The target was 2-oxo-4-hydroxy-4-carboxy-5-ureidoimidazoline decarboxylase from Actinomycetota, an enzyme of uric acid breakdown. The site was a mostly helical surface with a nonpolar center and a rim of glutamates and arginines.

Target sequence: MRELPRELSADELAPLFSGRTRLVDELAARDNPLVIAEEVALALPEEDRFAALAAHPRIGERSPEQHGGDTDVLAELARLNEEYERRFGFAFVVFVDGRPREKLLPVLRERLGRTRDQELETGLRELCRIARSRWTRTT

Starting 65-residue minibinder: QSEEEKEEERKELKKTYEINKRIYERYKKKYKKNPDYRSKRQLENKKRILKFYEEYYKEIKKAMQ

Predicted starting complex, target first:
């Protein structure tokens, strides 16, 4: 487990955010980039906020191996992910925090009821949580 | 829903479409340069999102006629 760093280069930040984006370049210019990540992300121009989310791999994709009850949950997650993308114009991003897939269903359903502006913000906040988790869990 | 609210919705949909089109073109170029499984999945995901907004844009243009 690692403490949050005072400085990170763009090359170090890119894997934490799943790619080299405007967000990564802005954070590389700042002290304590993982502490202030949300503030920087939310201040970006709208296209750059979309691009930050677009870099993130789609979450909720089921593995090729399936179990009986898991099949229904995976199918519903895939359906809700597609509806999320249709409604908002960007992918669903969530910090799973070790939760099993069935616990994500009510989260996704609740977030589908929000506005596009709310979800653009929520997605970016989740992206920053994921980046911090990726850093602190690296040994 | 007022005419001003409808016009604002049309502008927002057009903007969302244009952003997603630029993102898709970026990933298409990336995939052509390095065609691997991950790049292919990324491109497919961006294409799906863009397709949703193309459908909405067509419907909006019809409604304006």
């Amino acid at each position: 487990m690692r403490e949050l760093p005072r400085e990170l280069s763009a090359d170090e930040l890119a894997p934490l955010f799943s790619g080299r984006t405007r967000l990564v370049d802005e954070l590389a210019a700042r002290d304590n980039p993982l502490v202030i990540a949300e503030e920087v992300a939310l201040a970006l121009p709208e296209e750059d906020r979309f691009a930050a989310l677009a870099a993130h791999p789609r979450i909720g994709e089921r593995s090729p191996e399936q179990h009986g009850g898991d099949t229904d949950v995976l199918a519903e997650l895939a359906r809700l992910n597609e509806e999320y993308e249709r409604r908002f114009g960007f992918a669903f991003v969530v910090f799973v925090d070790g939760r099993p897939r069935e616990k994500l269903l009510p989260v996704l359903r609740e977030r589908l009821g929000r506005t596009r502006d709310q979800e653009l913000e929520t997605g970016l906040r989740e992206l920053c949580r994921i980046a911090r988790s990726r850093w602190t869990r690296t040994t | 829903q007022s005419e001003e609210e409808k016009e604002e919705e049309r502008k927002e949909l057009k903007k969302t479409y244009e952003i997603n089109k630029r993102i898709y073109e970026r990933y298409k170029k990336k995939y052509k340069k390095n065609p691997d499984y991950r790049s292919k999945r990324q491109l497919e995901n961006k294409k799906r999102i863009l397709k949703f907004y193309e459908e909405y844009y067509k419907e909006i243009k019809k409604a304006m006629q």

Nothing was measured in a lab; all structures and outcomes came from a prediction model. The binder lay with its first helix across target E47, F50 and R116, and its second along target R58, E85 and R86.

Round 1 tried I49V+F52I, and the predicted binding verdict was unfavorable. In helix 2, I49 had rested against target E85 and G89, which the shorter valine only grazed, while I52 still reached target R86. Binder Y53 gained packing on R86 but lost its hydrogen bond to the G89 backbone. Either change could have been responsible.

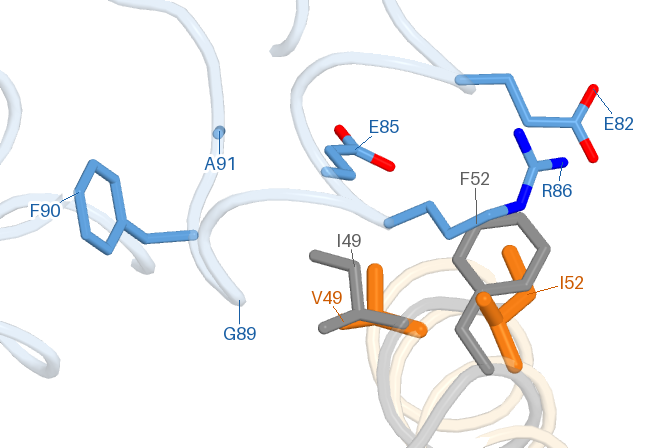
I49V+F52I near target E85, R86 and G89, with old side chains gray, new ones orange and target residues blue. The close-ups each come from a single predicted structure, whose polar contacts are dashed; a bond that most other predictions lack is treated as absent in the text.

With K15G+Y27F in round 2, the binder was predicted to bind about as before, so the start was kept. Glycine gave up helix 1's salt bridge to target E46, while F27 settled against target A51 and A54, where tyrosine had only brushed A54 and A55. A loss and a gain may have cancelled.

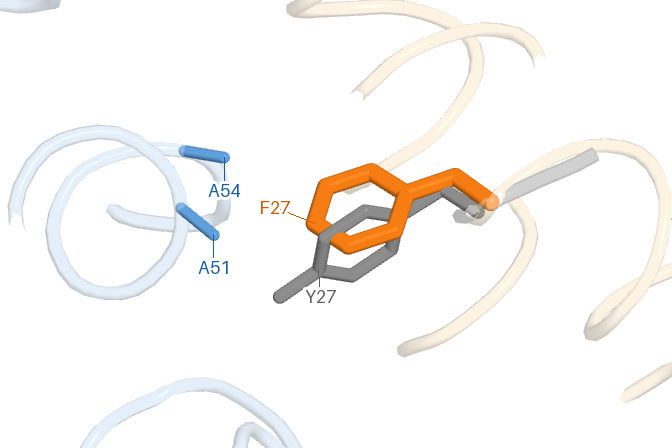
Y27F beside target A51 and A54, with the old binder laid onto the new pose.

In round 3, the E12A+Y27R variant's predicted affinity fell sharply. It had no reliable pose, leaving its contacts unknown. Alanine could not keep E12's salt bridge to target R116, and arginine may have been a poor neighbor for target A54 and A55.

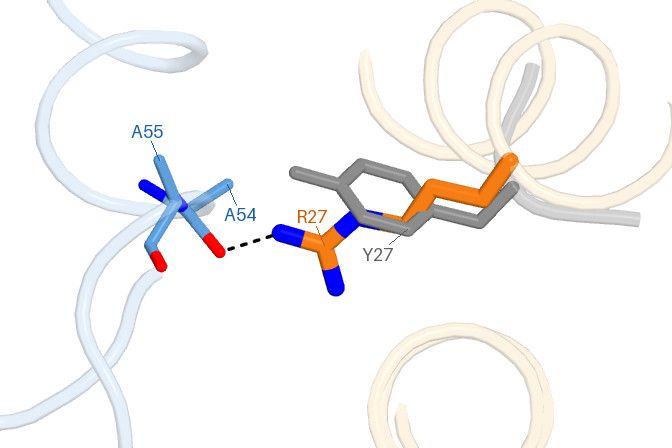
Y27R beside target A54 and A55.

Round 4 changed the binder by R22F+R38K, and what followed was severe impairment of modelled binding, with no trustworthy placement. R22 had both packed against and salt-bridged target E47, whereas R38 only skimmed target S18. Losing the charge facing E47 seemed the likelier cause.

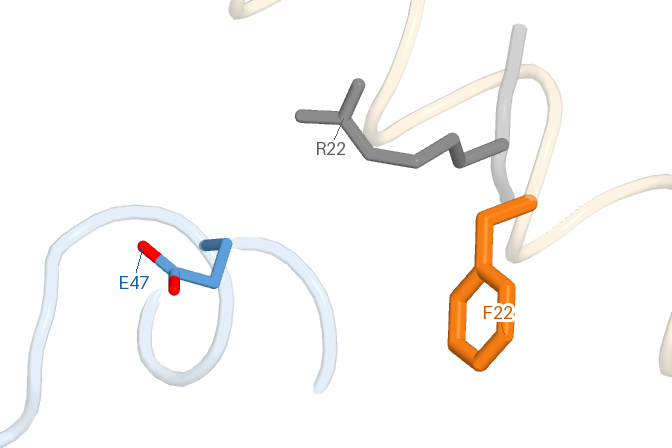
R22F next to target E47.

For I23P+F52Q in round 5, the computed verdict was strongly unfavorable, and the pose was uncertain. I23 had covered target F50 and A54, and F52 had lain against target R86. Proline may have distorted helix 1 at the nonpolar center, although the aromatic ring was removed at the same time.

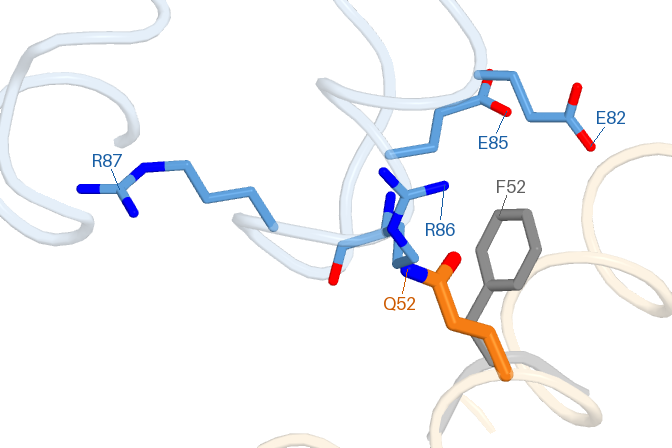
F52Q near target E82, E85 and R86, with the variant laid onto the earlier pose.

Once R22S+R26H was introduced in round 6, the binder was expected to hold far more loosely. Both helix 1 arginines had formed salt bridges to target E47. No dependable pose emerged, but short serine and mostly neutral histidine were unlikely to replace that attraction.

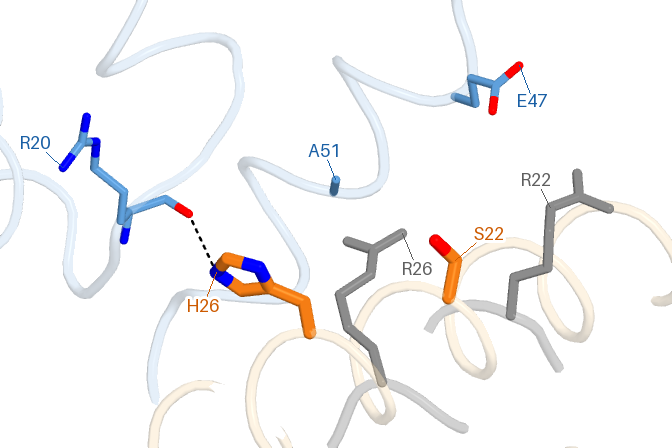
R22S+R26H near target R20, E47 and A51.

Round 7 brought R41H+I49N, and computed affinity dropped steeply, with the binder's position unresolved. R41 had paired with target E61, and I49 had packed against target E85 and G89. Removing a charge while making a packing residue polar plausibly weakened helix 2's hold in both places.

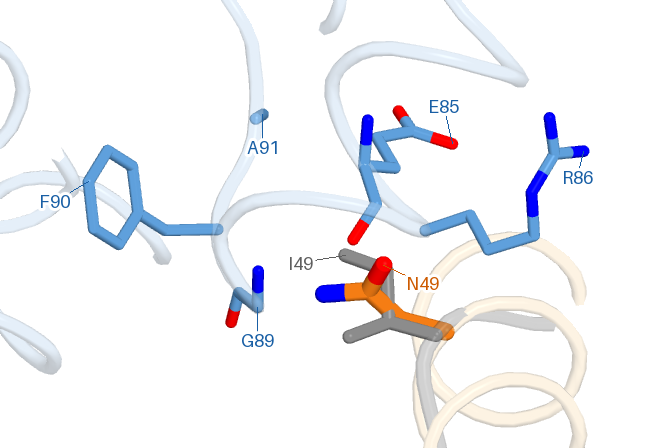
I49N near target E85, R86 and G89, with the variant laid onto the earlier pose.

The changes in round 8 were I23M+R26N, and predicted binding was impaired. Again, the pose was too uncertain to read. Flexible methionine may have fitted target F50 and A54 less well than isoleucine, and neutral asparagine could not preserve the salt bridge to target E47.

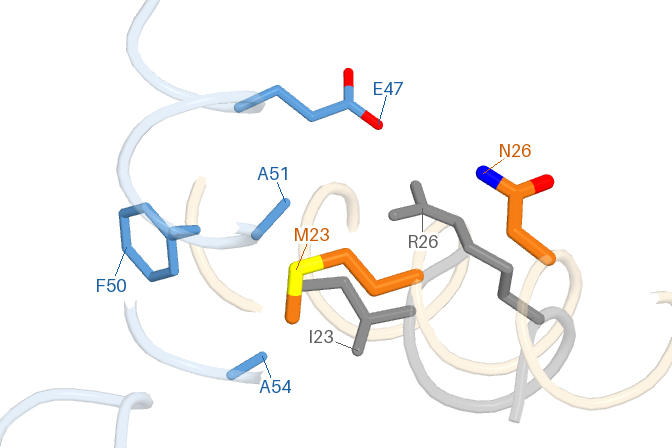
I23M+R26N near target E47, F50 and A54.

For Y27I+F52E in round 9, the predicted verdict was neutral. I27 had no lasting target contact, and E52 still packed on target R86 despite approaching the like charges of E82 and E85. Binder K46 and Y53 also lost hydrogen bonds to the target backbone. The contacts did not explain why this was tolerated.

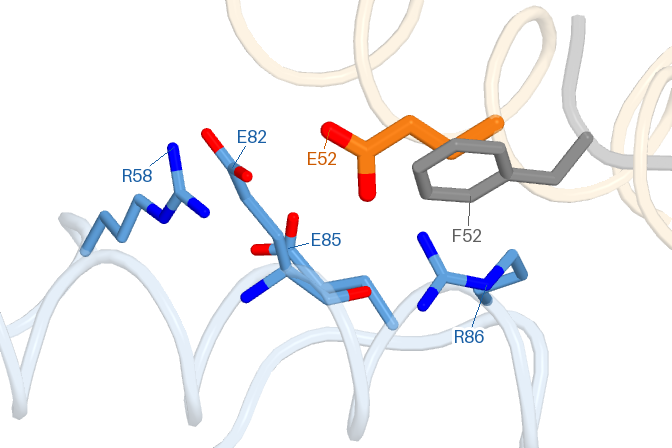
F52E among target R58, E82, E85 and R86.

Carrying E12D+I19V in round 10, the binder was modelled as binding much more loosely, without a credible pose. Each change kept the chemistry but removed a carbon, from E12's reach toward target R116 and from I19's packing on target E47 and F50. Length apparently mattered at one or both of these helix 1 positions.

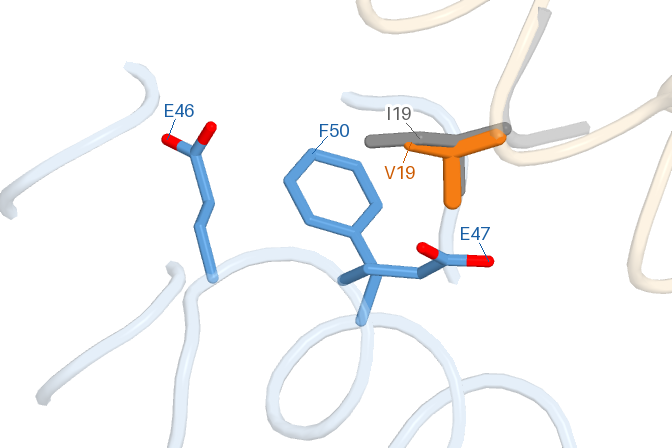
I19V beside target E46, E47 and F50.

In round 11, the T16A+I23K variant's expected affinity decreased greatly, and it could not be placed with confidence. Alanine lacked the hydroxyl for T16's hydrogen bond to target R116, and lysine probably paid a price for bringing charge to target F50 and A54. The start remained the best design so far.

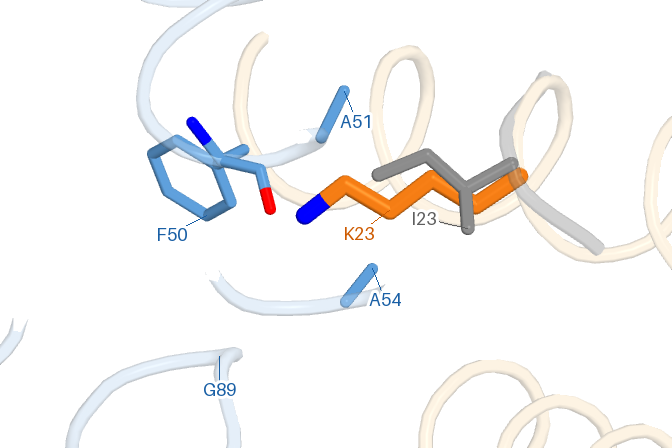
I23K near target F50, A51 and A54, with the variant laid onto the earlier pose.

Round 12 made Y27F+K46Q, and a large enhancement of predicted binding followed. F27 packed against target A54, while Q46 in helix 2 largely withdrew from that alanine, giving up lysine's packing and hydrogen bond to the backbone. Binder I23 also left A54, but binder Q42 gained a hydrogen bond to the target S18 backbone and packing on A55, and binder Y53 met target R86.

Since Y27F had also appeared in the neutral round 2, K46Q may have supplied the benefit, or K15G may have masked it earlier. Both changes were carried forward.

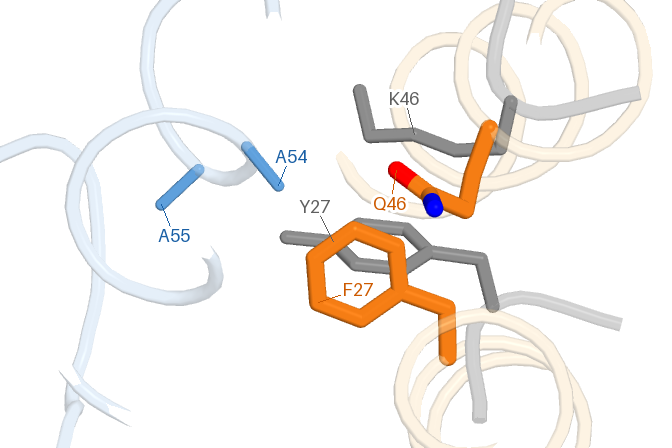
Y27F+K46Q beside target A54 and A55.

On that background, round 13's E12M+I49P received a favorable predicted verdict and became the best design so far. M12 kept packing on target R116, shedding both the salt bridge and a nearby like charge, target E46. P49 only lightly touched target R58, E85 and G89, where isoleucine had packed on E85, G89 and F90.

Meanwhile, the binder's N45 backbone gained a hydrogen bond to target R58, and binder T16 and R48 packed on target G89 and E82, respectively. Proline usually strains a helix, but here it may have allowed a useful adjustment; relief of repulsion at position 12 was also plausible.

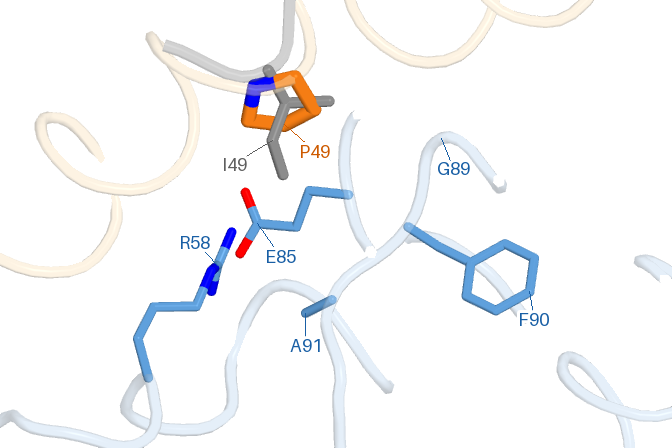
I49P near target R58, E85 and G89.

With T16V+Q42H added in round 14, the binder was predicted to bind more tightly, and both changes were kept. Replacing threonine's hydroxyl with a methyl moved position 16's packing from target G89 to F50 and R116. H42 preserved glutamine's hydrogen bonds to the target backbone at S18 and A55, and binder Y53 gained packing on target F88. Better nonpolar coverage was a reasonable explanation, though valine was never tested alone.

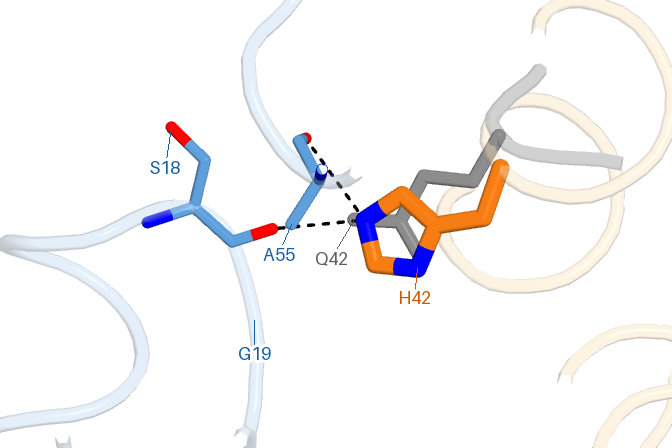
Q42H beside target S18, G19 and A55.

In round 15, the Y37A+M64L variant's computed affinity was roughly maintained, and the pair was not adopted. Neither helix 2 position made a persistent target contact before or after, which fitted the outcome, although binder Y53 lost its packing on target R86.

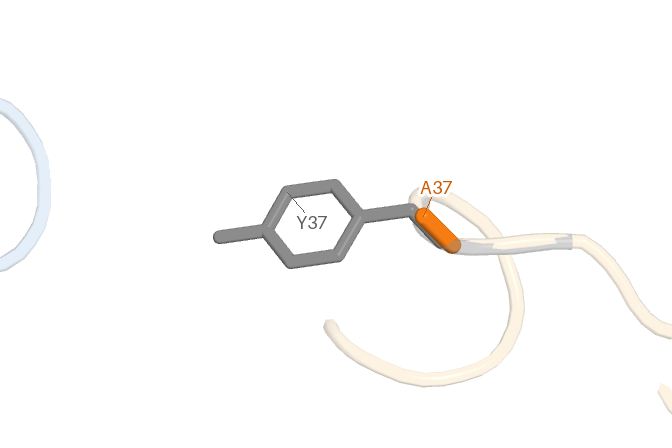
Y37A, with no target residue close enough to be drawn.

Round 16 applied N34L+K40E, and modelled binding suffered heavily. Neither original residue had steadily contacted the target; afterward, L34 in the loop just brushed target R20 and E40 remained out of contact. Yet binder H42 lost its hydrogen bond to target A55, and binder N45 lost its hold on target R58. The effect was probably indirect, perhaps through a shift at the start of helix 2.

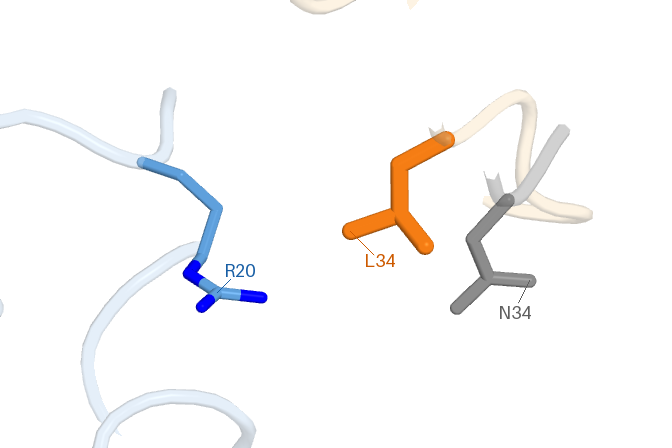
N34L near target R20, with the old binder laid onto the new pose.

The best design overall came from round 14, carried E12M+T16V+Y27F+Q42H+K46Q+I49P, and was predicted to bind far better than the start, with a confidently modelled interface.

Final sequence: QSEEEKEEERKMLKKVYEINKRIYERFKKKYKKNPDYRSKRHLENQKRPLKFYEEYYKEIKKAMQ

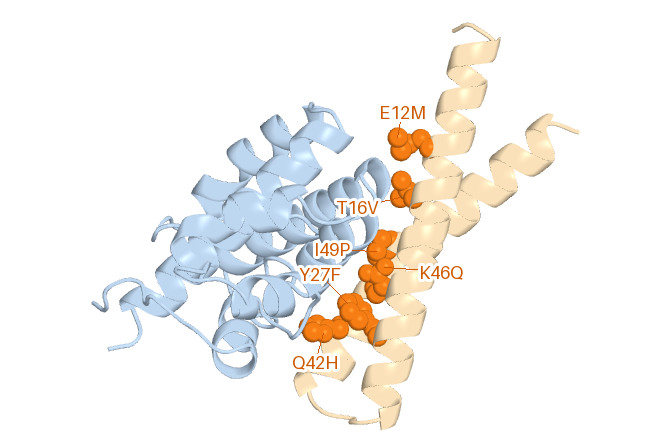
The final complex, with the target pale blue, the binder pale orange and side chains that differ from the start as orange spheres.

For this target, the predictions favored a nonpolar stripe on binder helix 1: M12 and V16 against target R116, with V16, I19, I23 and F27 covering the target's F50, A51 and A54 patch. Positive residues bordered it, with binder R22 and R26 facing target E47 and binder K15 facing target E46.

On helix 2, they favored hydrogen-bonding side chains, with R41 and H42 at the target's S18 and A55 backbone and N45 at target R58 and E61. Binder R48 paired with target E85, neutral Q46 and compact P49 were accommodated, and aromatic F52, Y53 and Y56 gathered around target R86, though position 52 showed some tolerance.

Because changes came in pairs, the warnings were tentative: the predictions disfavored removing the arginines facing target E47, shortening binder I19, putting charge or proline at 23, and disturbing the loop and start of helix 2 as N34L+K40E did.